The target is a CheW-like domain-containing protein from Terrilactibacillus.

Target sequence: MDTMQHANNDTLSDSTYIFFDVGEHRLGLWLQYVQEIIQPILCFSVPDTHDHLKGFIRLRDQVIPLIDLPKLIQVESNPHDPEDQKYIICKIDRQTIAFDIHQIHDFVELKMDHIEKSSSNPICPSSIASTEYRMDDQSIPLLNPDQILRLVKELNRQVRQRYVMGEKGVKPRT

Starting nanobody, numbered sequentially along the chain: QVQLVESGGGLVQAEGSLRLSCLVSGDVNTLLLMGWYRQAPGKQREFVARITYDGRTNYADSVRGRFTISKDNSKKTLYLQMGSLQPEDTAVYYCRLLQPGNYWGQGTQVTVSS

Here is the predicted structure of the unmutated complex.
Amino acid sequence: MDTMQHANNDTLSDSTYIFFDVGEHRLGLWLQYVQEIIQPILCFSVPDTHDHLKGFIRLRDQVIPLIDLPKLIQVESNPHDPEDQKYIICKIDRQTIAFDIHQIHDFVELKMDHIEKSSSNPICPSSIASTEYRMDDQSIPLLNPDQILRLVKELNRQVRQRYVMGEKGVKPRT
Amino acid sequence: QVQLVESGGGLVQAEGSLRLSCLVSGDVNTLLLMGWYRQAPGKQREFVARITYDGRTNYADSVRGRFTISKDNSKKTLYLQMGSLQPEDTAVYYCRLLQPGNYWGQGTQVTVSS
């Protein structure tokens, strides 16, 4: 009996990541978070939100927060080709968020034992990419959308509280 | 939900050609990663080909050069053009949406006679 049937050609959905670029930096995102990838659409800004939130996009009957990844990883936005720019729509439990990225690079099946905690090559703060994928001579930060969502919610709460406490009153407490 | 329906299977003589189609319906807007699989009688289901939303393709060694995977995003349809068919290609062929959601079709029989 031969039990050497490998799923190596076809374990894509469980271990597949999207690699993409923001500026000169390559980042990874687990494919199972991703619901769709779209061309950029109108992003409307809302006053009194944190700078890491680029604004909101309306996609069909949903209003989705668009995260400013260049600001989040502290790089200047310099897209090489605007036609390569994409929004990645992610679903996390019952919530949806979008990331602004400059270019899709590849879909890659990762070896799970090469995923390590981010301690030696932090292109991104560990609060948004606590792991990285180690390749031969480089490491690629792996974004955690749940961590990013928590960060953005906390920062927006602090902005709202500052306005309430400062009597600017854009969003009343009641 | 999402449904996948294969069509285009049938009986064909060796060295012949066949084109399979897979229509994706339901609450899905982007077909991020799709593929074709097959299961011959008495064998385990095996990978045939896959395609990403932006058109990158991969093939099993046994079909490379003879099969071509393609898609039409506007019609939400996946295709498999099979050429130079041999009796060992006889199988039930399955369409799969790997992301989002990881769905399978019901399969379509392909039989290659000598």

All structures and binding outcomes here come from a prediction model, and none has been measured in an experiment.

What does N29P+R56H+L98D do to the starting nanobody? Its Asn29 rests against target Glu36, while Arg56 grazes target His105, Asp106 and Phe107, and Leu98 grazes Ser13. The result is a large predicted loss, so the starting design remains the baseline. The model cannot place the variant reliably. Proline may constrain CDR1, or the shift toward negative charge may suit this acidic surface poorly.

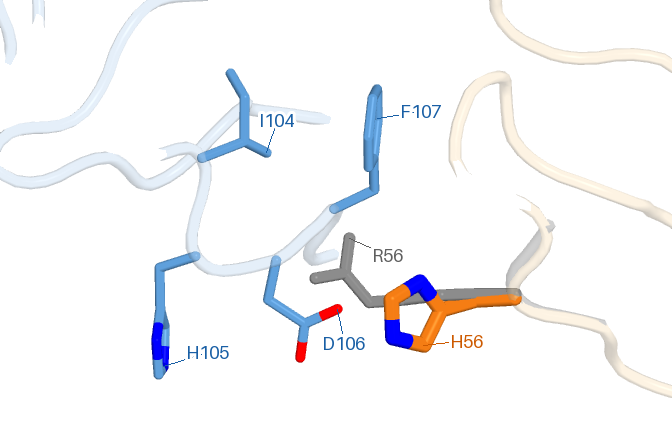
R56H is overlaid on the baseline pose near Ile104, His105, Asp106 and Phe107, with the old side chain gray, the new one orange and target residues blue. Throughout, dashed lines are the polar contacts of just the one model drawn; a bond that most other predictions lack is treated as absent in the text.

How does T30V+L98F fare? Binder Thr30 lies against target Glu36, and Leu98 only brushes target Ser13. The pair ranks far worse and is dropped. No dependable pose emerges, so there are no new contacts to explain it. Valine keeps threonine's shape without its hydroxyl and phenylalanine adds bulk, and either could matter.

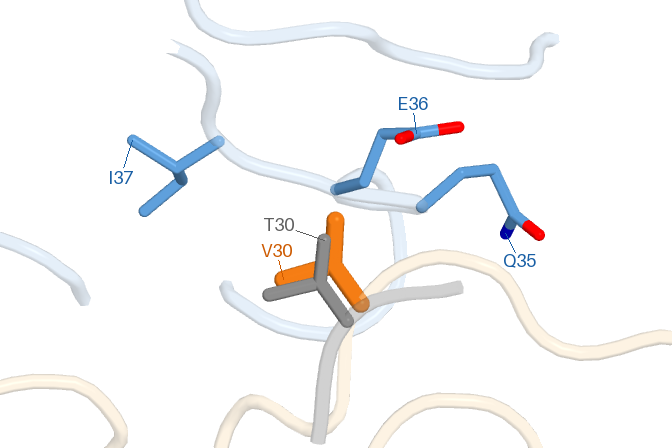
T30V is overlaid on the baseline pose beside target Gln35, Glu36 and Ile37.

What comes of T30S+L32A+Y53L? Binder Thr30 meets target Glu36, Leu32 nestles among target Leu31, Val34, Gln35 and Ile37, and Tyr53 leans on Phe107. By the model, this variant is much less likely to bind, and the baseline stands. Its position on the target is uncertain. All three side chains shrink, which plausibly removes hydrophobic packing.

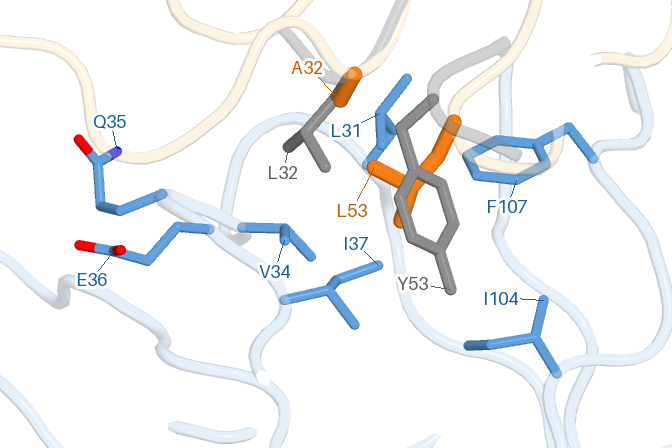
L32A and Y53L are overlaid on the baseline pose near target Leu31, Val34, Ile37 and Phe107.

What happens with N29S+R50A+N102L? Binder Asn29 touches target Glu36 and Arg50 touches Leu12, while Asn102 has no lasting partner. The combination underperforms badly in silico and is set aside. The model finds no convincing arrangement. Losing arginine's long side chain and charge is one possible cause, though the other substitutions may contribute.

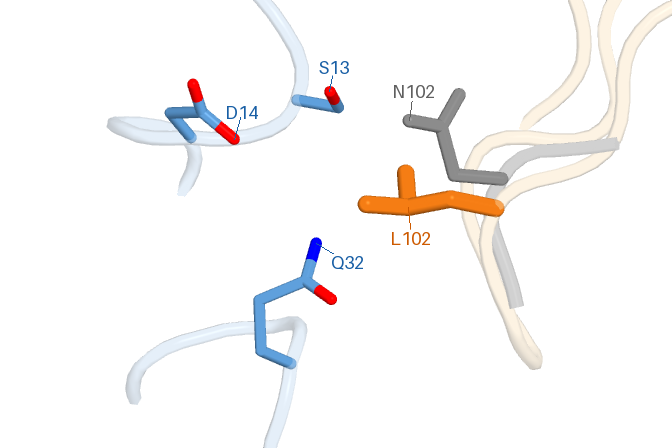
N102L is shown near target Ser13, Asp14 and Gln32.

How does R50M+Y53M compare? These CDR2 residues lie against the target, Arg50 on Leu12 and Tyr53 on Phe107. The variant is far inferior by the score, leaving the baseline unchanged. Once more the pose is unresolved. Methionine offers a flexible, greasy chain, but perhaps cannot stand in for arginine's charge or tyrosine's flat ring.

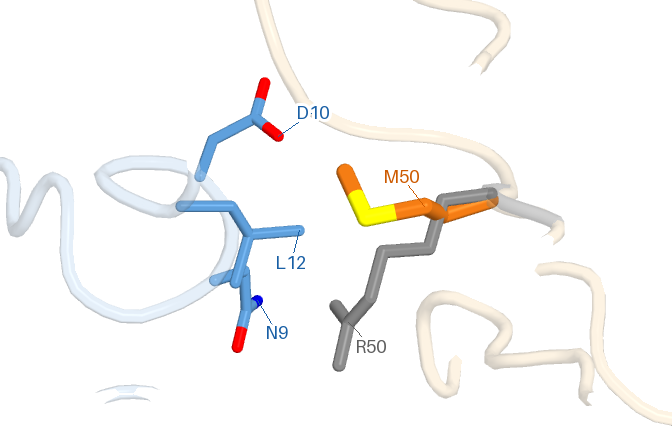
R50M is overlaid on the baseline pose near target Asn9, Asp10 and Leu12.

What is the effect of N29H+N102D? Binder Asn29 sits against target Glu36, and Asn102 makes no consistent contact. This round brings a predicted gain, and both substitutions enter the baseline. His29 keeps the Glu36 contact and also reaches target Arg60, packing against it and forming a hydrogen bond. That added reach may explain the gain. Asp102 still has no steady partner, but an indirect contribution cannot be excluded.

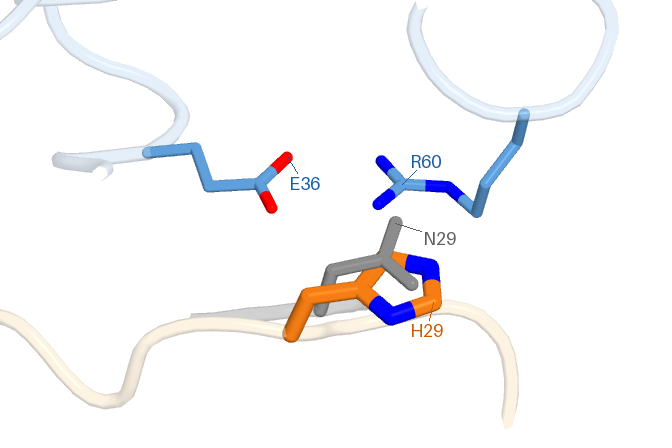
N29H is shown with target Glu36 and Arg60.

Where does T52D+D54S+R96G lead? In the baseline, binder Thr52 and Asp54 both contact target Phe107, and Arg96 forms a salt bridge with target Asp10. The variant ranks far worse and is discarded. Asp52 still touches Phe107 but brings its negative charge close to target Asp106. Ser54 only skims Ile104 and Phe107, and Gly96 loses steady contact. Charge repulsion, thinner packing and the missing salt bridge could all contribute.

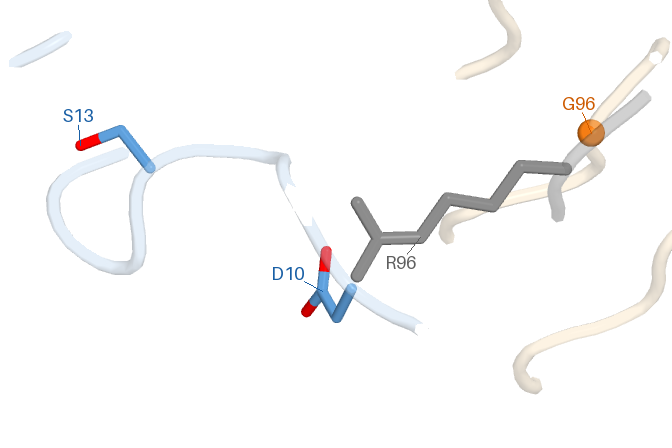
R96G is shown near target Asp10 and Ser13.

What does the model make of L33N+D54W+P100Y? Binder Leu33 rests on target Leu31, Asp54 on Phe107 and Pro100 on Gln35. It judges the variant less likely to bind, so the baseline holds.

In a shifted pose, Asn33 touches target Leu12 and Leu31, and Trp54 covers Ile104 through Phe107. Tyr100 meets target Gln32, Tyr33 and Lys91 and forms a backbone hydrogen bond with Val34. Other contacts appear too, but binder Gln99 loses its hold on Gln32 and Val34, and Arg56 leaves Asp106. These losses, or a polar asparagine between leucines, may outweigh the additions.

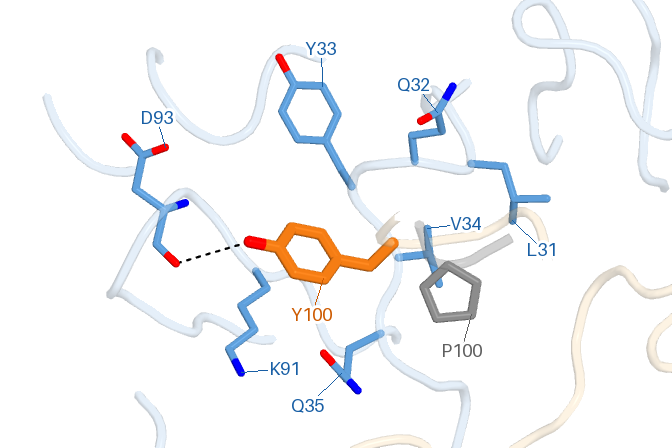
P100Y is shown near target Gln32, Tyr33, Val34 and Lys91, with the old binder overlaid on the new pose.

How does T30Q+Y53W+P100L turn out? Binder Thr30 contacts target Glu36, Tyr53 lies on Ile37 and Phe107, and Pro100 touches Gln35. The trio outperforms the baseline in silico and takes its place.

Gln30 keeps Glu36 and hydrogen bonds to the backbone of target Ile37, while Trp53 extends its packing to Lys86 and Ile104. Leu100 packs against Val34 and Gln35 and forms a backbone hydrogen bond with Val34; unlike proline, it has an amide hydrogen to donate. The pose shifts, bringing binder Leu33 to Phe107 and Gln99 to the Gln35 backbone. Binder His29 leaves Glu36, Arg56 leaves Asp106, and Arg50 loses a salt bridge to Glu109. Broader hydrophobic cover and backbone bonding probably compensate, though no substitution can be credited alone.

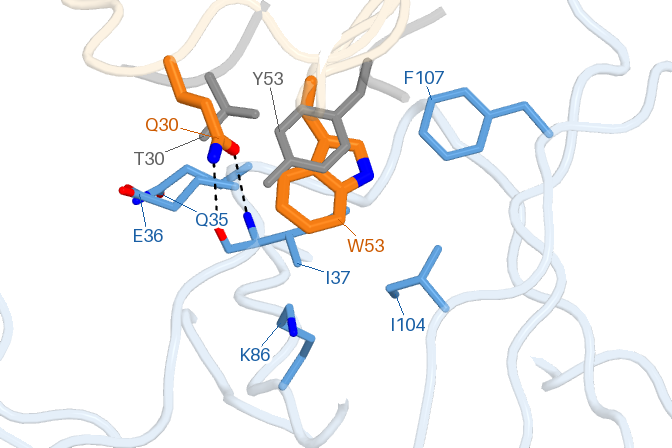
Y53W and T30Q are shown with target Glu36, Ile37, Lys86, Ile104 and Phe107.

What follows from G101D+D102Y? Binder Gly101 lightly touches target Gln32, and Asp102 sits against the like-charged target Asp14. The predicted loss is large, and neither substitution is kept. Asp101 makes a hydrogen bond to Gln32 through its backbone, and Tyr102 packs on Ser13 and Asp14. However, the pose moves and binder Leu100 loses its backbone bond with Val34. CDR3 may need glycine's flexibility more than it needs relief from the charge repulsion.

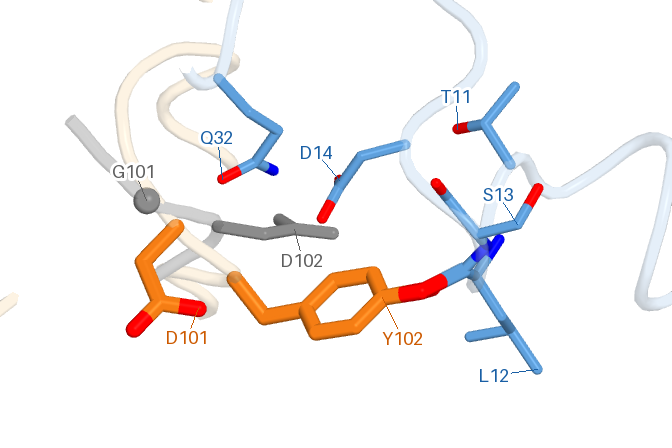
G101D and D102Y are shown near target Ser13, Asp14 and Gln32.

What about L33Y+T52I? Binder Leu33 touches target Leu31 and Phe107, and Thr52 also meets Phe107. This pair ranks better and becomes the baseline. The binder's new Tyr33 keeps both partners and adds target Thr16, while Ile52 offers Phe107 a wholly nonpolar side chain. As the pose adjusts, binder Leu100 and Gly101 form backbone hydrogen bonds with target Gln32. Fuller hydrophobic packing may help seat CDR3.

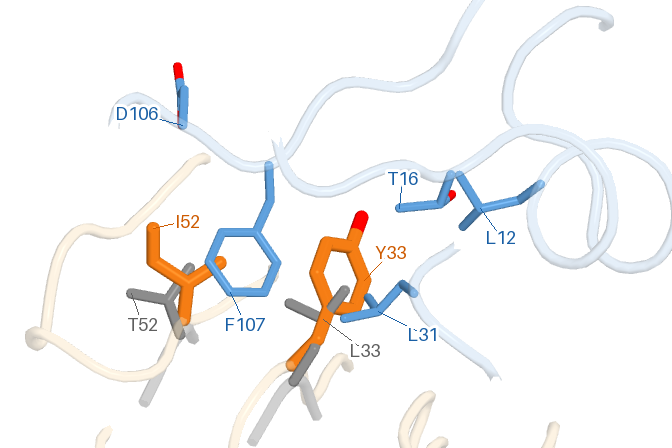
L33Y and T52I are shown with target Thr16, Leu31 and Phe107.

How does the interface respond to L32Y+W53F+Q99F? Binder Leu32 contacts target Val34, Glu36 and Ile37. Trp53 spans target Ile37, Lys86, Ile104 and Phe107, and Gln99 hydrogen bonds to the Gln35 backbone. By the score the variant is much inferior, and it is not retained.

The nanobody adopts a different pose, with Tyr32 on target Ile37, Ile104 and Phe107. Phe53 keeps only Ile104 and Phe107, and Phe99 has no stable contact. Tyrosine may be too large for leucine's site, while the phenylalanines give up reach and hydrogen bonding.

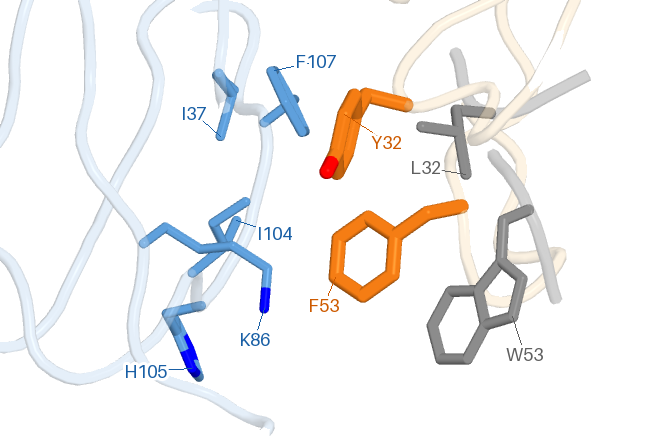
L32Y and W53F are shown near target Ile37, Lys86, Ile104 and Phe107, with the old binder overlaid on the new pose.

What does R96L+L100T bring? Binder Arg96 now rests on target Ser13, and Leu100 packs against Val34 and Gln35 while pairing backbones with Gln32 and Val34. The variant underperforms in silico, so the baseline stays. Leu96 touches target Leu12 instead. Thr100 keeps the Val34 bond and Gln35 contact but loses the Val34 packing and Gln32 bond. Binder Gly101 also releases Gln32, and Leu32 leaves Glu36. A looser CDR3 is a plausible cause, though removing arginine may matter too.

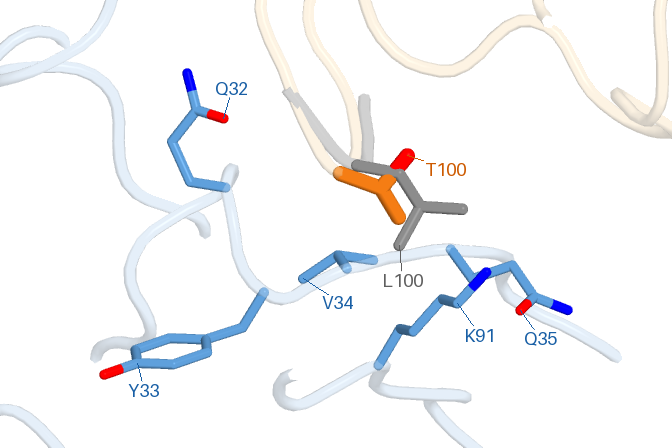
L100T is shown beside target Gln32, Val34 and Gln35.

How does L32W+R96Y rank? Binder Leu32 fits against target Val34, Glu36 and Ile37, and Arg96 against Ser13. It ranks far worse, and the baseline is kept. The model settles on no trustworthy pose. Tryptophan may crowd leucine's site, although every replacement of Arg96 has also accompanied a predicted loss.

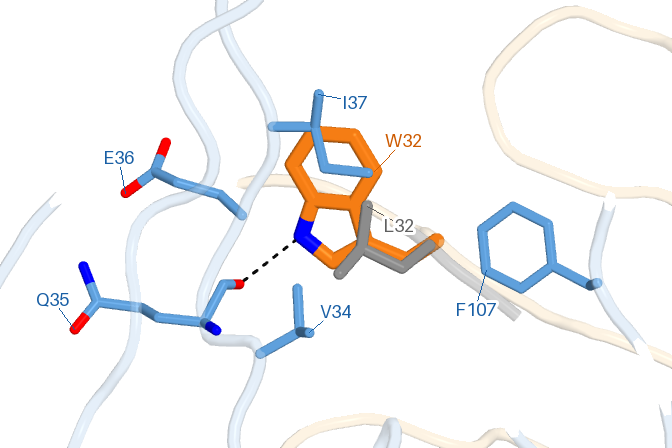
L32W is shown near target Val34, Gln35, Glu36 and Ile37.

What results from L32K+D102E? Binder Leu32 lies on target Val34, Glu36 and Ile37, while Asp102 just brushes Gln32. The model finds this variant far less likely to bind, and it is dropped. No reliable placement is found. Even with Glu36 nearby, a charged lysine probably suits valine and isoleucine poorly, though the longer glutamate may share responsibility.

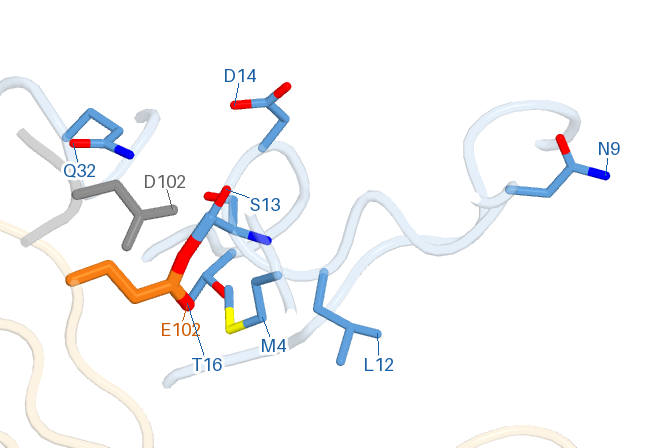
D102E is shown near target Ser13, Asp14 and Gln32.

The best design overall carries N29H+T30Q+L33Y+T52I+Y53W+P100L+N102D. It ranks far better than the start, and its predicted interface is confident.

Final sequence: QVQLVESGGGLVQAEGSLRLSCLVSGDVHQLLYMGWYRQAPGKQREFVARIIWDGRTNYADSVRGRFTISKDNSKKTLYLQMGSLQPEDTAVYYCRLLQLGDYWGQGTQVTVSS

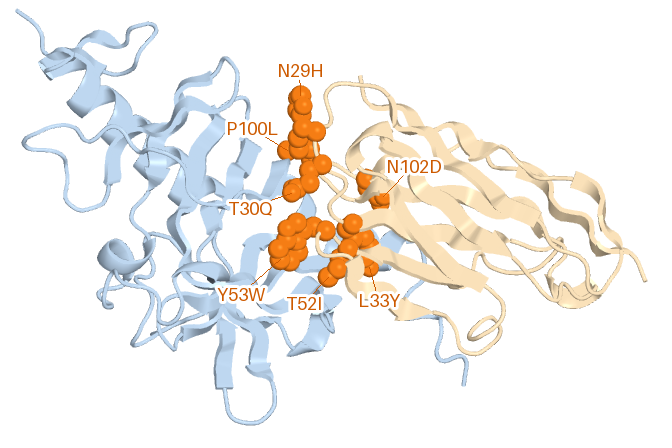
The final complex shows the target in pale blue and the binder in pale orange, with side chains that differ from the start as orange spheres.

So what does this target want from a binder? The predictions favor hydrophobic cover around target Leu31, Ile37, Ile104 and Phe107, supplied by aromatic residues at binder positions 33 and 53, isoleucine at 52 and leucine at 32. They also favor hydrogen bonds to the target backbone, with binder Gln30 reaching Ile37, Gln99 reaching Gln35, Leu100 pairing with Val34 and Gln32, and Gly101 with Gln32. Around this core, binder His29 meets target Arg60, Arg56 bonds to the His105 backbone and forms a salt bridge with Asp106, Arg96 and Leu98 rest on Ser13, and Tyr37 touches Leu12.

The predictions disfavor smaller, aromatic or charged replacements for binder Leu32, smaller side chains at 53, an acid at 52 beside target Asp106, removal of Arg96, and changes that loosen CDR3's backbone pairing. Every round combines substitutions, so each of these single-position preferences remains an inference.